Swapping side chains in a minibinder against riboflavin synthase

The target was riboflavin synthase from Aquifex aeolicus.

Target sequence: MFTGLVEDLGKVKNLTLSSKGAKLSVETKLEDVKLGDSVSVNGACLTVVDIKSSTLTFDVSPETLKRTNLGKLKTGDYVNLERALRVGERLGGHIVQGHVDFTAPVKSFNFLGEHYELVIEIPEEWSIYVVEKGSIALDGISLTVNYVKENKVFINIIPHTYKSTNLQFKKVGDLLNVETDILGKYVINYLNKLKKKEDIFKEFLKW

Starting binder: SAEEAQRRFEFNLEILEQFKEYFVRVQGNDLLQEGTAKVFMEFADLLERTLKESTELSPEDKRRFQRRADRIKREMKRLYREFQERKRRRQ

Predicted complex (target, then binder):
Amino acid sequence: MFTGLVEDLGKVKNLTLSSKGAKLSVETKLEDVKLGDSVSVNGACLTVVDIKSSTLTFDVSPETLKRTNLGKLKTGDYVNLERALRVGERLGGHIVQGHVDFTAPVKSFNFLGEHYELVIEIPEEWSIYVVEKGSIALDGISLTVNYVKENKVFINIIPHTYKSTNLQFKKVGDLLNVETDILGKYVINYLNKLKKKEDIFKEFLKW
Amino acid sequence: SAEEAQRRFEFNLEILEQFKEYFVRVQGNDLLQEGTAKVFMEFADLLERTLKESTELSPEDKRRFQRRADRIKREMKRLYREFQERKRRRQ
């Protein structure tokens, strides 16, 4: 669906909340967007329901509001935007579905001279899906995990990524939308099915 | 259509490549590396059977896609041997 290579830093024009979800309007420089297209907004796959000039409007479900940082957006905030992959396009990052798994707070975000170090705190139950040197999507940005210590994930951010995304505006305590690598989900699901059917996990434990 | 079938196989071959790359990325976690290798081989087998049985692709496109699959599989087999050697040295 997406690659995690952010195409534009969009500007929130309006977020109108209701009991049935929200409408989110974002000003963008994205081209070739049509009604009904899927667009990643901070890593959440949303469908375009209206286009007026350079402003896209999306319906946001109550489930998406619960799972993501989208409900906290205010007029003037910046969001990472990516159009859905077209058939035949290359994967420059990794496979990103646009299905946010959870939000995670920034624990630290410091410049280290050559790059930034971003540290986020994740729920313990999600830690098995986050691996050293693996891929992770944060607010729709494809990033490499430097290492993991307990439930903290350490990510090196190069200056280009910092400057071209909403990461430049994130502070300690801010929430990031997190999507774990779908390939890890497939592998773990496969291993769990083997464990249930054949007790194969018991065989691995004998090692 | 033939064009749609070609695009689907190109995408599926990219997925196969991504499983190979994931195997490298999860180095240091033997359980995930082993699981990834098994998923890779099952996906490769399914892709190759679907390719052989396709009625929508030209014979030339089938050979092109099969050659790409063979290249990816050869590299994955090399990576798997290296993983097994590293695993053995730690025992």

All structures and outcomes here were predicted by computer, and none was measured in an experiment.

The first step was F19L, in the binder's first helix, and predicted binding was weaker. Phe19 had rested against the target's Leu183 and Tyr186, whereas leucine only grazed Leu183. Leucine is also hydrophobic, so the likely problem was its shorter reach. A new salt bridge from binder Arg25 to target Asp181 did not make up the difference, and the starting design remained the incumbent, the best so far.

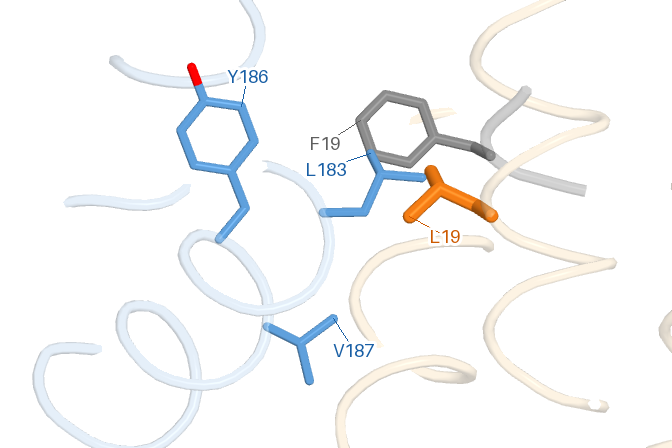
F19L beside target Leu183, Tyr186 and Val187, with the old side chain in gray, the new one in orange and the target's residues in blue. Here and below, any dashes link polar atoms that lie close in one sampled model; the text follows the consensus of the predictions, so the two can differ.

Next door, Q18K left predicted binding about the same. Glutamine and lysine both lay against target Leu91, a contact that either can presumably make with its methylene groups. The added charge found no partner, and binder Leu32 lost touch with target Ile188. The swap was not kept.

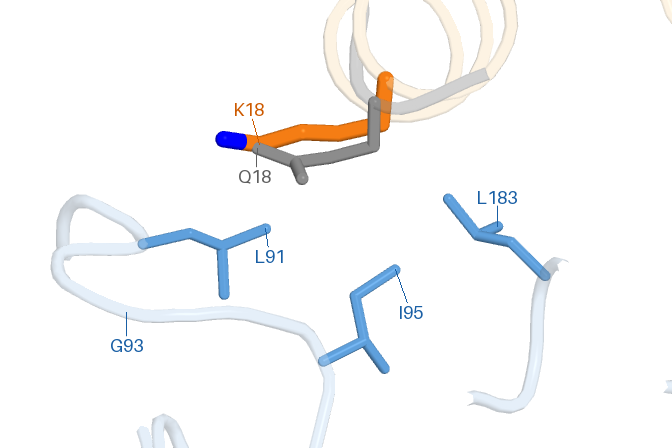
Q18K among target Leu91, Gly93, Ile95 and Leu183.

Step three, R7V near the start of the first helix, made no real difference to predicted binding. Arg7 had leaned on target Val87, while the short valine held no steady contact. The binder shifted, losing the contact of its Ile15 with target Ile95 but gaining others on target Tyr186, Val187 and Leu194. These changes may have offset each other, and the incumbent stayed.

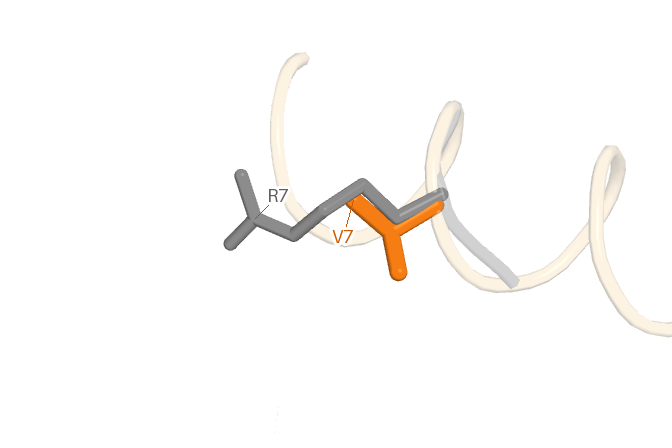
R7V, with the old binder laid onto the new pose and no target residue near enough to draw.

Step four combined Q18K, Y22N, G35V and K87Y, and the design was predicted to bind far worse. It had no reliable placement on the target and was discarded. Binder Tyr22 had covered target Leu183, Gly184 and Val187, a surface that small, polar asparagine would probably cover poorly. Binder Gly35, in the second helix, had sat close to target Val187, Tyr190 and Leu191, where valine might be crowded. Lys87, in the binder's third helix, had made no steady contact. No single swap could be blamed.

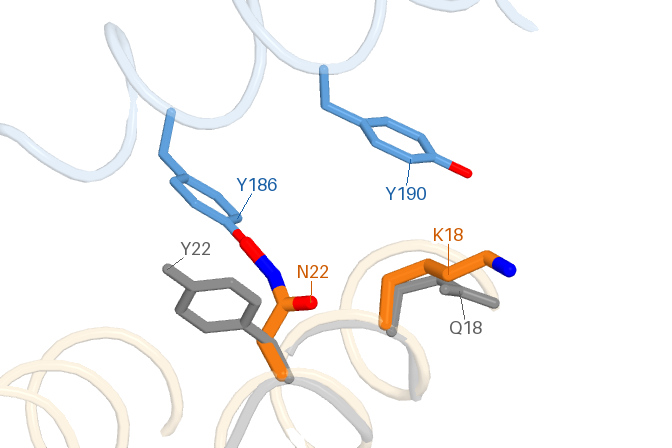
Y22N and Q18K near target Tyr186 and Tyr190, with the old binder laid onto the new pose.

With F19L, L31K, E56G and F65M together, the modelled interface deteriorated. Binder Leu19 reached target Leu183 but not Tyr186, while binder Lys31 kept the old contact with target Leu191. Binder positions 56, in a loop, and 65, in the third helix, had no lasting contact before or after. Contacts with target Ile95 and Ile188 also went. F19L alone had been harmful and may explain the result. None of these swaps was carried forward.

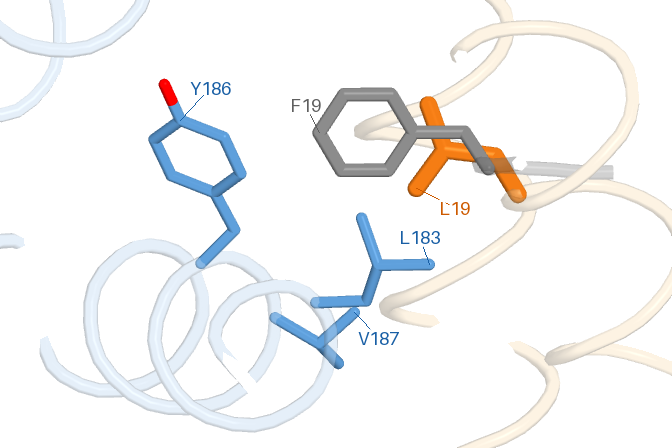
F19L with target Leu183, Tyr186 and Val187.

Step six brought R7L, Q18M, K38F and E42F, and predicted binding was greatly reduced. In the incumbent, Arg7 and Gln18 had touched the target loop at Val87 and Leu91, and Lys38 and Glu42 had both lain against target Tyr190, with the glutamate hydrogen bonding to it. Two phenylalanines might have crowded that tyrosine, but the new pose was too uncertain to identify a cause. The set was dropped.

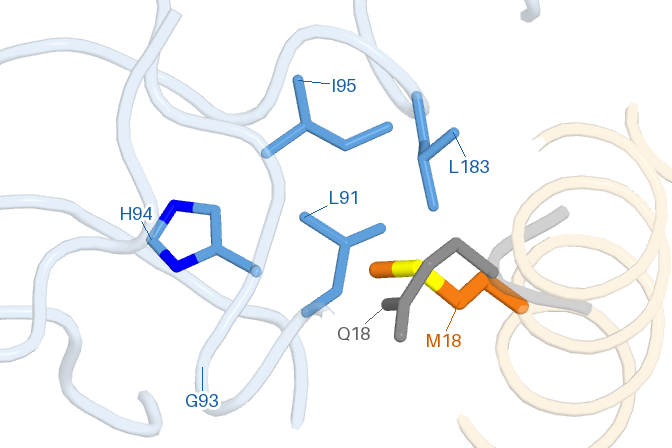
Q18M beside target Leu91, Gly93, His94, Ile95 and Leu183.

After I15L, in the first helix, predicted binding was essentially unchanged. Leucine met target Ile95 just as isoleucine had, as might be expected of two hydrophobic isomers. The pose shifted, so that binder Glu4 reached target Val87, and binder Arg7 touched target Glu89 and hydrogen bonded to the Gly88 backbone. In exchange, the binder's Leu31 and Leu32 left target Leu191 and Ile188. Isoleucine was retained.

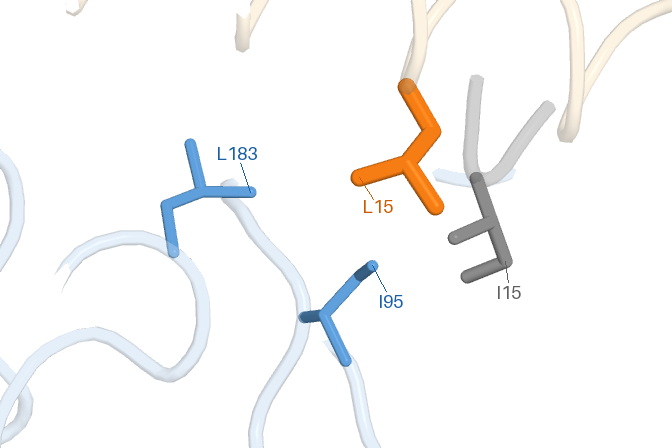
I15L next to target Ile95 and Leu183.

Step eight, made up of N12K, F19L, G35A and E56G, was predicted to bind worse. Unlike the asparagine it replaced, binder Lys12 engaged the target, hydrogen bonding to the backbone of Leu205 and Trp207, and binder Ala35 settled against target Leu191. However, binder Leu19 again missed target Tyr186, and the binder's Ile15, Leu31 and Leu32 lost their hydrophobic contacts. The new polar bonds apparently could not repay those losses, so the incumbent stood.

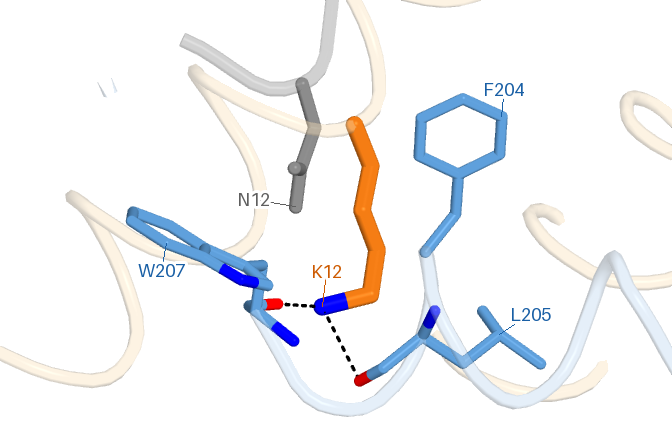
N12K with target Phe204, Leu205 and Trp207.

Step nine was R7W, and predicted binding improved. Where arginine had rested only on target Val87, tryptophan spread across Arg86, Val87 and Gly88 and reached the target's Trp207. Binder Phe11 also gained a contact with target Leu85. A broad, rigid indole probably covers this loop in a way that neither flexible arginine nor small valine can. This design became the incumbent.

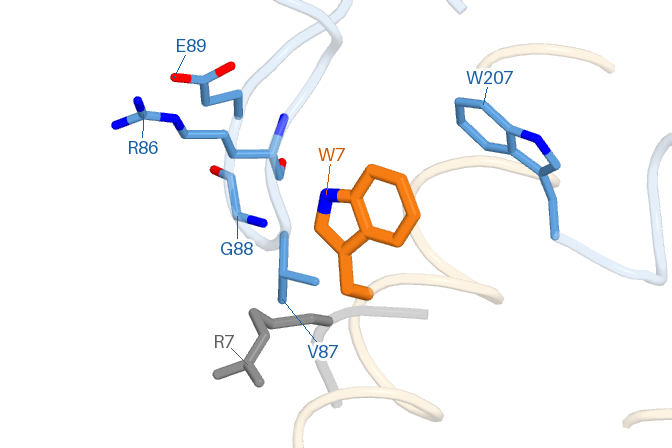
R7W alongside target Arg86, Val87, Gly88, Glu89 and Trp207.

On that background, F19W left predicted binding about level. The incumbent's Phe19 touched target Leu183 and Phe204; in a shifted pose, tryptophan touched Leu183, Tyr186 and Val187, and binder Leu31 picked up target Phe201 and Phe204. The site seemed to accept a larger aromatic ring without rewarding it, and phenylalanine stayed.

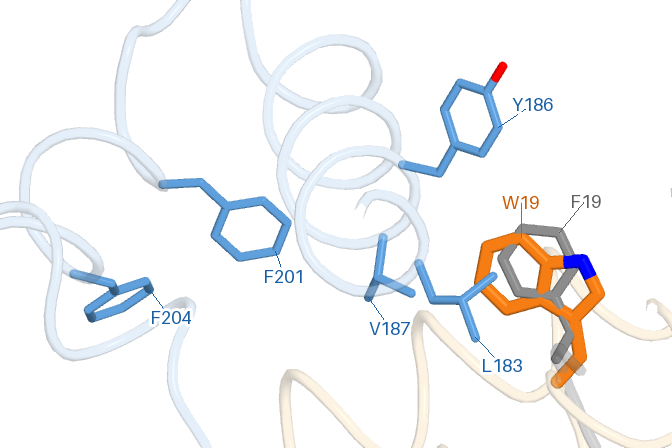
F19W among target Leu183, Tyr186, Val187, Phe201 and Phe204.

Step eleven introduced F11I, R25K, L31R and E42M, and predicted binding was stronger. Binder Phe11 had touched target Met1, Leu85 and Trp207, whereas isoleucine lay on Leu85, Arg90 and Leu91. One helical turn along, binder Glu14 gained a salt bridge to target Arg90 and a hydrogen bond to the Leu91 backbone, perhaps because its smaller neighbour let the loop fit more closely. Binder Lys25 kept target Lys133 and added Gly134, and binder Arg31 stayed on target Leu191.

In the second helix, Glu42 had by then been lying against target Lys197 and Phe201. Methionine gave up a salt bridge to that lysine but touched both residues and Tyr190 as well, a partly aromatic setting that plausibly suits a flexible, nonpolar chain. All four swaps entered the incumbent, and the credit could not be divided among them.

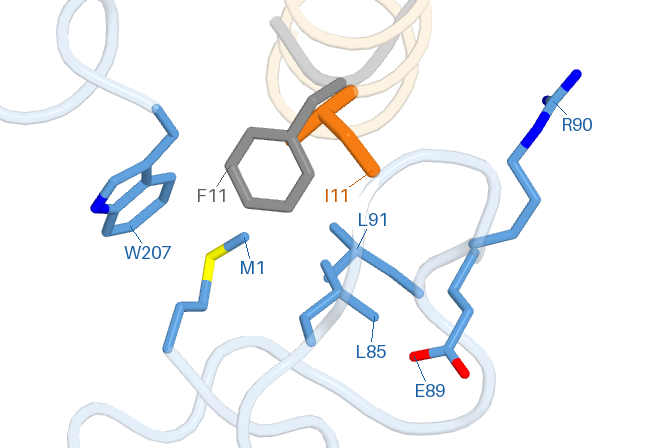
F11I near target Met1, Leu85, Arg90, Leu91 and Trp207.

Q18K returned in step twelve, with no appreciable change in predicted binding. Gln18 now only brushed the target, while lysine lay along target Leu91 and Ile95 and hydrogen bonded to the Gly93 backbone. The cost of taking a charged group partly out of water may have cancelled that gain. Glutamine was kept.

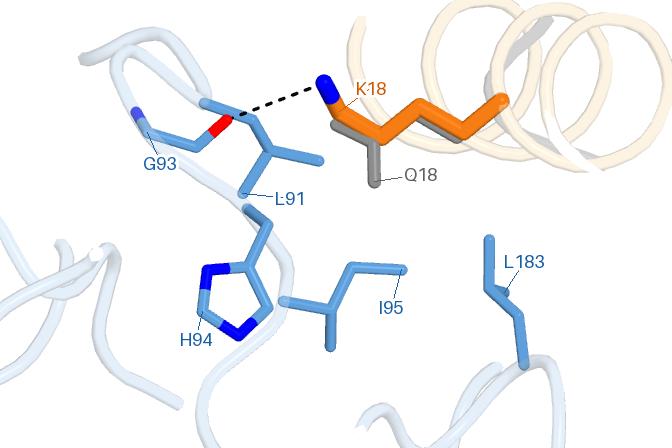
Q18K beside target Leu91, Gly93, His94, Ile95 and Leu183.

At the same position, Q18Y reduced predicted binding. Tyrosine replaced glutamine's glancing contacts with packing against target Leu91 and Ile95 and hydrogen bonds to the backbone of Leu91 and Gly93. Binder Glu4 lost target Val87, but the second helix gained contacts, so the contacts did not really explain the decline. The incumbent held.

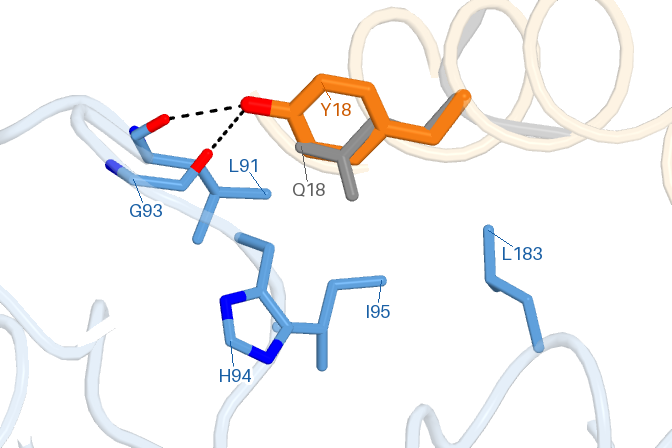
Q18Y beside target Leu91, Gly93, His94, Ile95 and Leu183.

Step fourteen was L46A, in the second helix, and the modelled interface improved slightly. Leucine had pressed against target Glu198, Phe201 and Leu205, while alanine barely reached Leu205. Binder Phe43 now made contact with that target leucine, which suggests that trimming one side chain made room for a neighbour. Ala46 was carried forward.

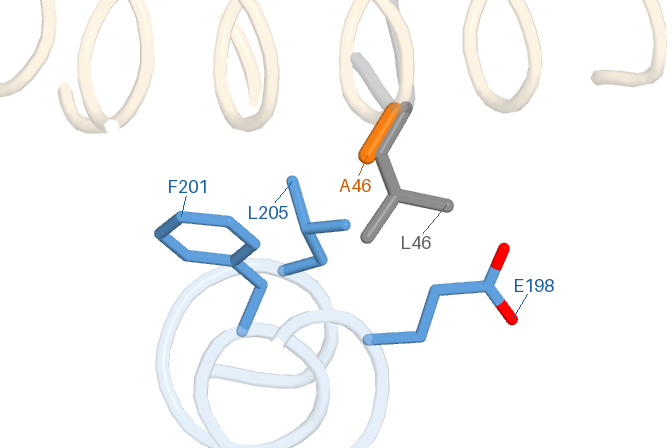
L46A facing target Glu198, Phe201 and Leu205.

When F19L, R31E, M42E and L47V were made together, predicted binding was weaker. Binder Leu19 once more fell short of target Tyr186, and binder Glu42 recovered the salt bridge to target Lys197 but lost Tyr190. Binder Glu31 still touched target Leu191, and position 47 only skimmed target Leu205 either way. The binder's Ile11, Tyr22 and Phe43 also lost packing. F19L was again a suspect, though not isolated here, and the set was rejected.

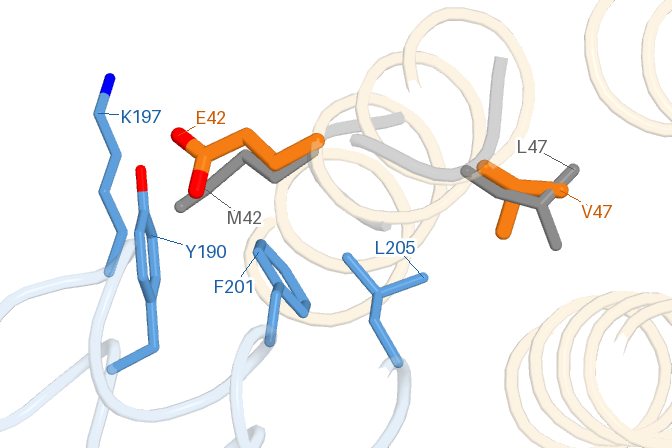
M42E and L47V with target Tyr190, Lys197, Phe201 and Leu205.

Step sixteen repeated F19W, and predicted binding hardly moved. Tryptophan covered target Leu183 and Tyr186, as phenylalanine had. Gains elsewhere, including a hydrogen bond from binder Thr50 to target Trp207, came with the loss of contacts made by binder Arg8 and Lys25. The swap was not adopted.

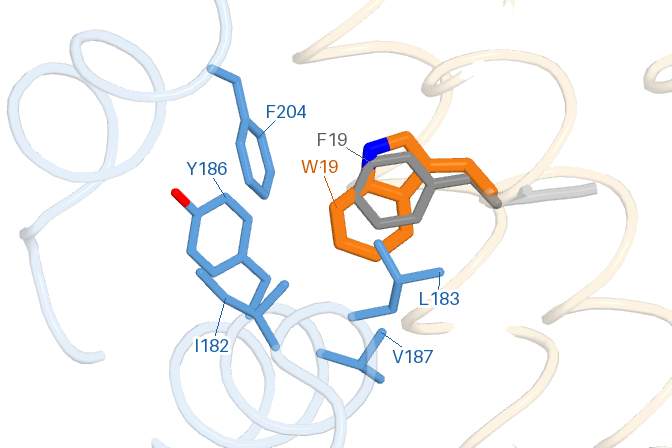
F19W among target Ile182, Leu183, Tyr186, Val187 and Phe204.

The best design overall came from step fourteen and carried R7W, F11I, R25K, L31R, E42M and L46A. It was predicted to bind far better than the start, with a confidently modelled interface.

Final binder: SAEEAQWRFEINLEILEQFKEYFVKVQGNDRLQEGTAKVFMMFADALERTLKESTELSPEDKRRFQRRADRIKREMKRLYREFQERKRRRQ

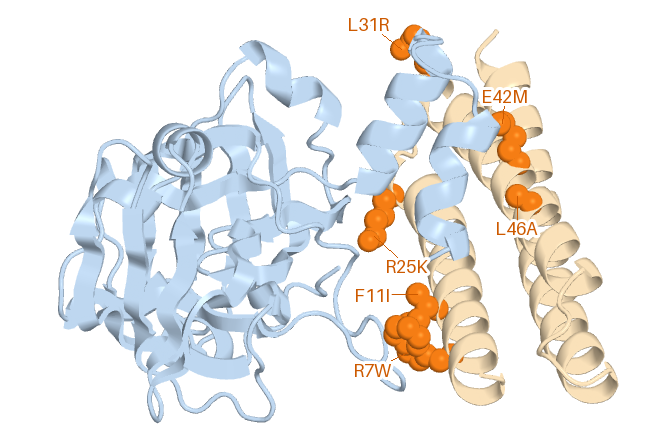
The whole final complex, with the target in pale blue, the binder in pale orange and the side chains that differ from the start as orange spheres.

Overall, the predictions favored a largely hydrophobic face spread over two binder helices. Against the target loop from Leu85 to Ile95, they favored a broad aromatic at binder position 7, the clearest gain from a single swap. It was accompanied by aliphatic residues at 11 and 15 and by Glu14 bonding to the target backbone. Against target Leu183 to Val187, they favored an aromatic at binder position 19, either phenylalanine or tryptophan, with Tyr22 alongside. The target's Tyr190, Phe201, Phe204 and Leu205 were covered by binder Val39, Met42 and Phe43, with a slight preference for a small residue at 46. The support for Ile11 and Met42 came only from combined swaps.

The predictions argued against leucine at binder position 19 and tyrosine at 18. They also suggested caution with a small polar residue at 22 or added bulk at 35, 38 and 42, although those swaps were only seen in combinations. Extra hydrogen bonds and salt bridges were no guarantee of stronger predicted binding, especially when hydrophobic packing was lost along the way.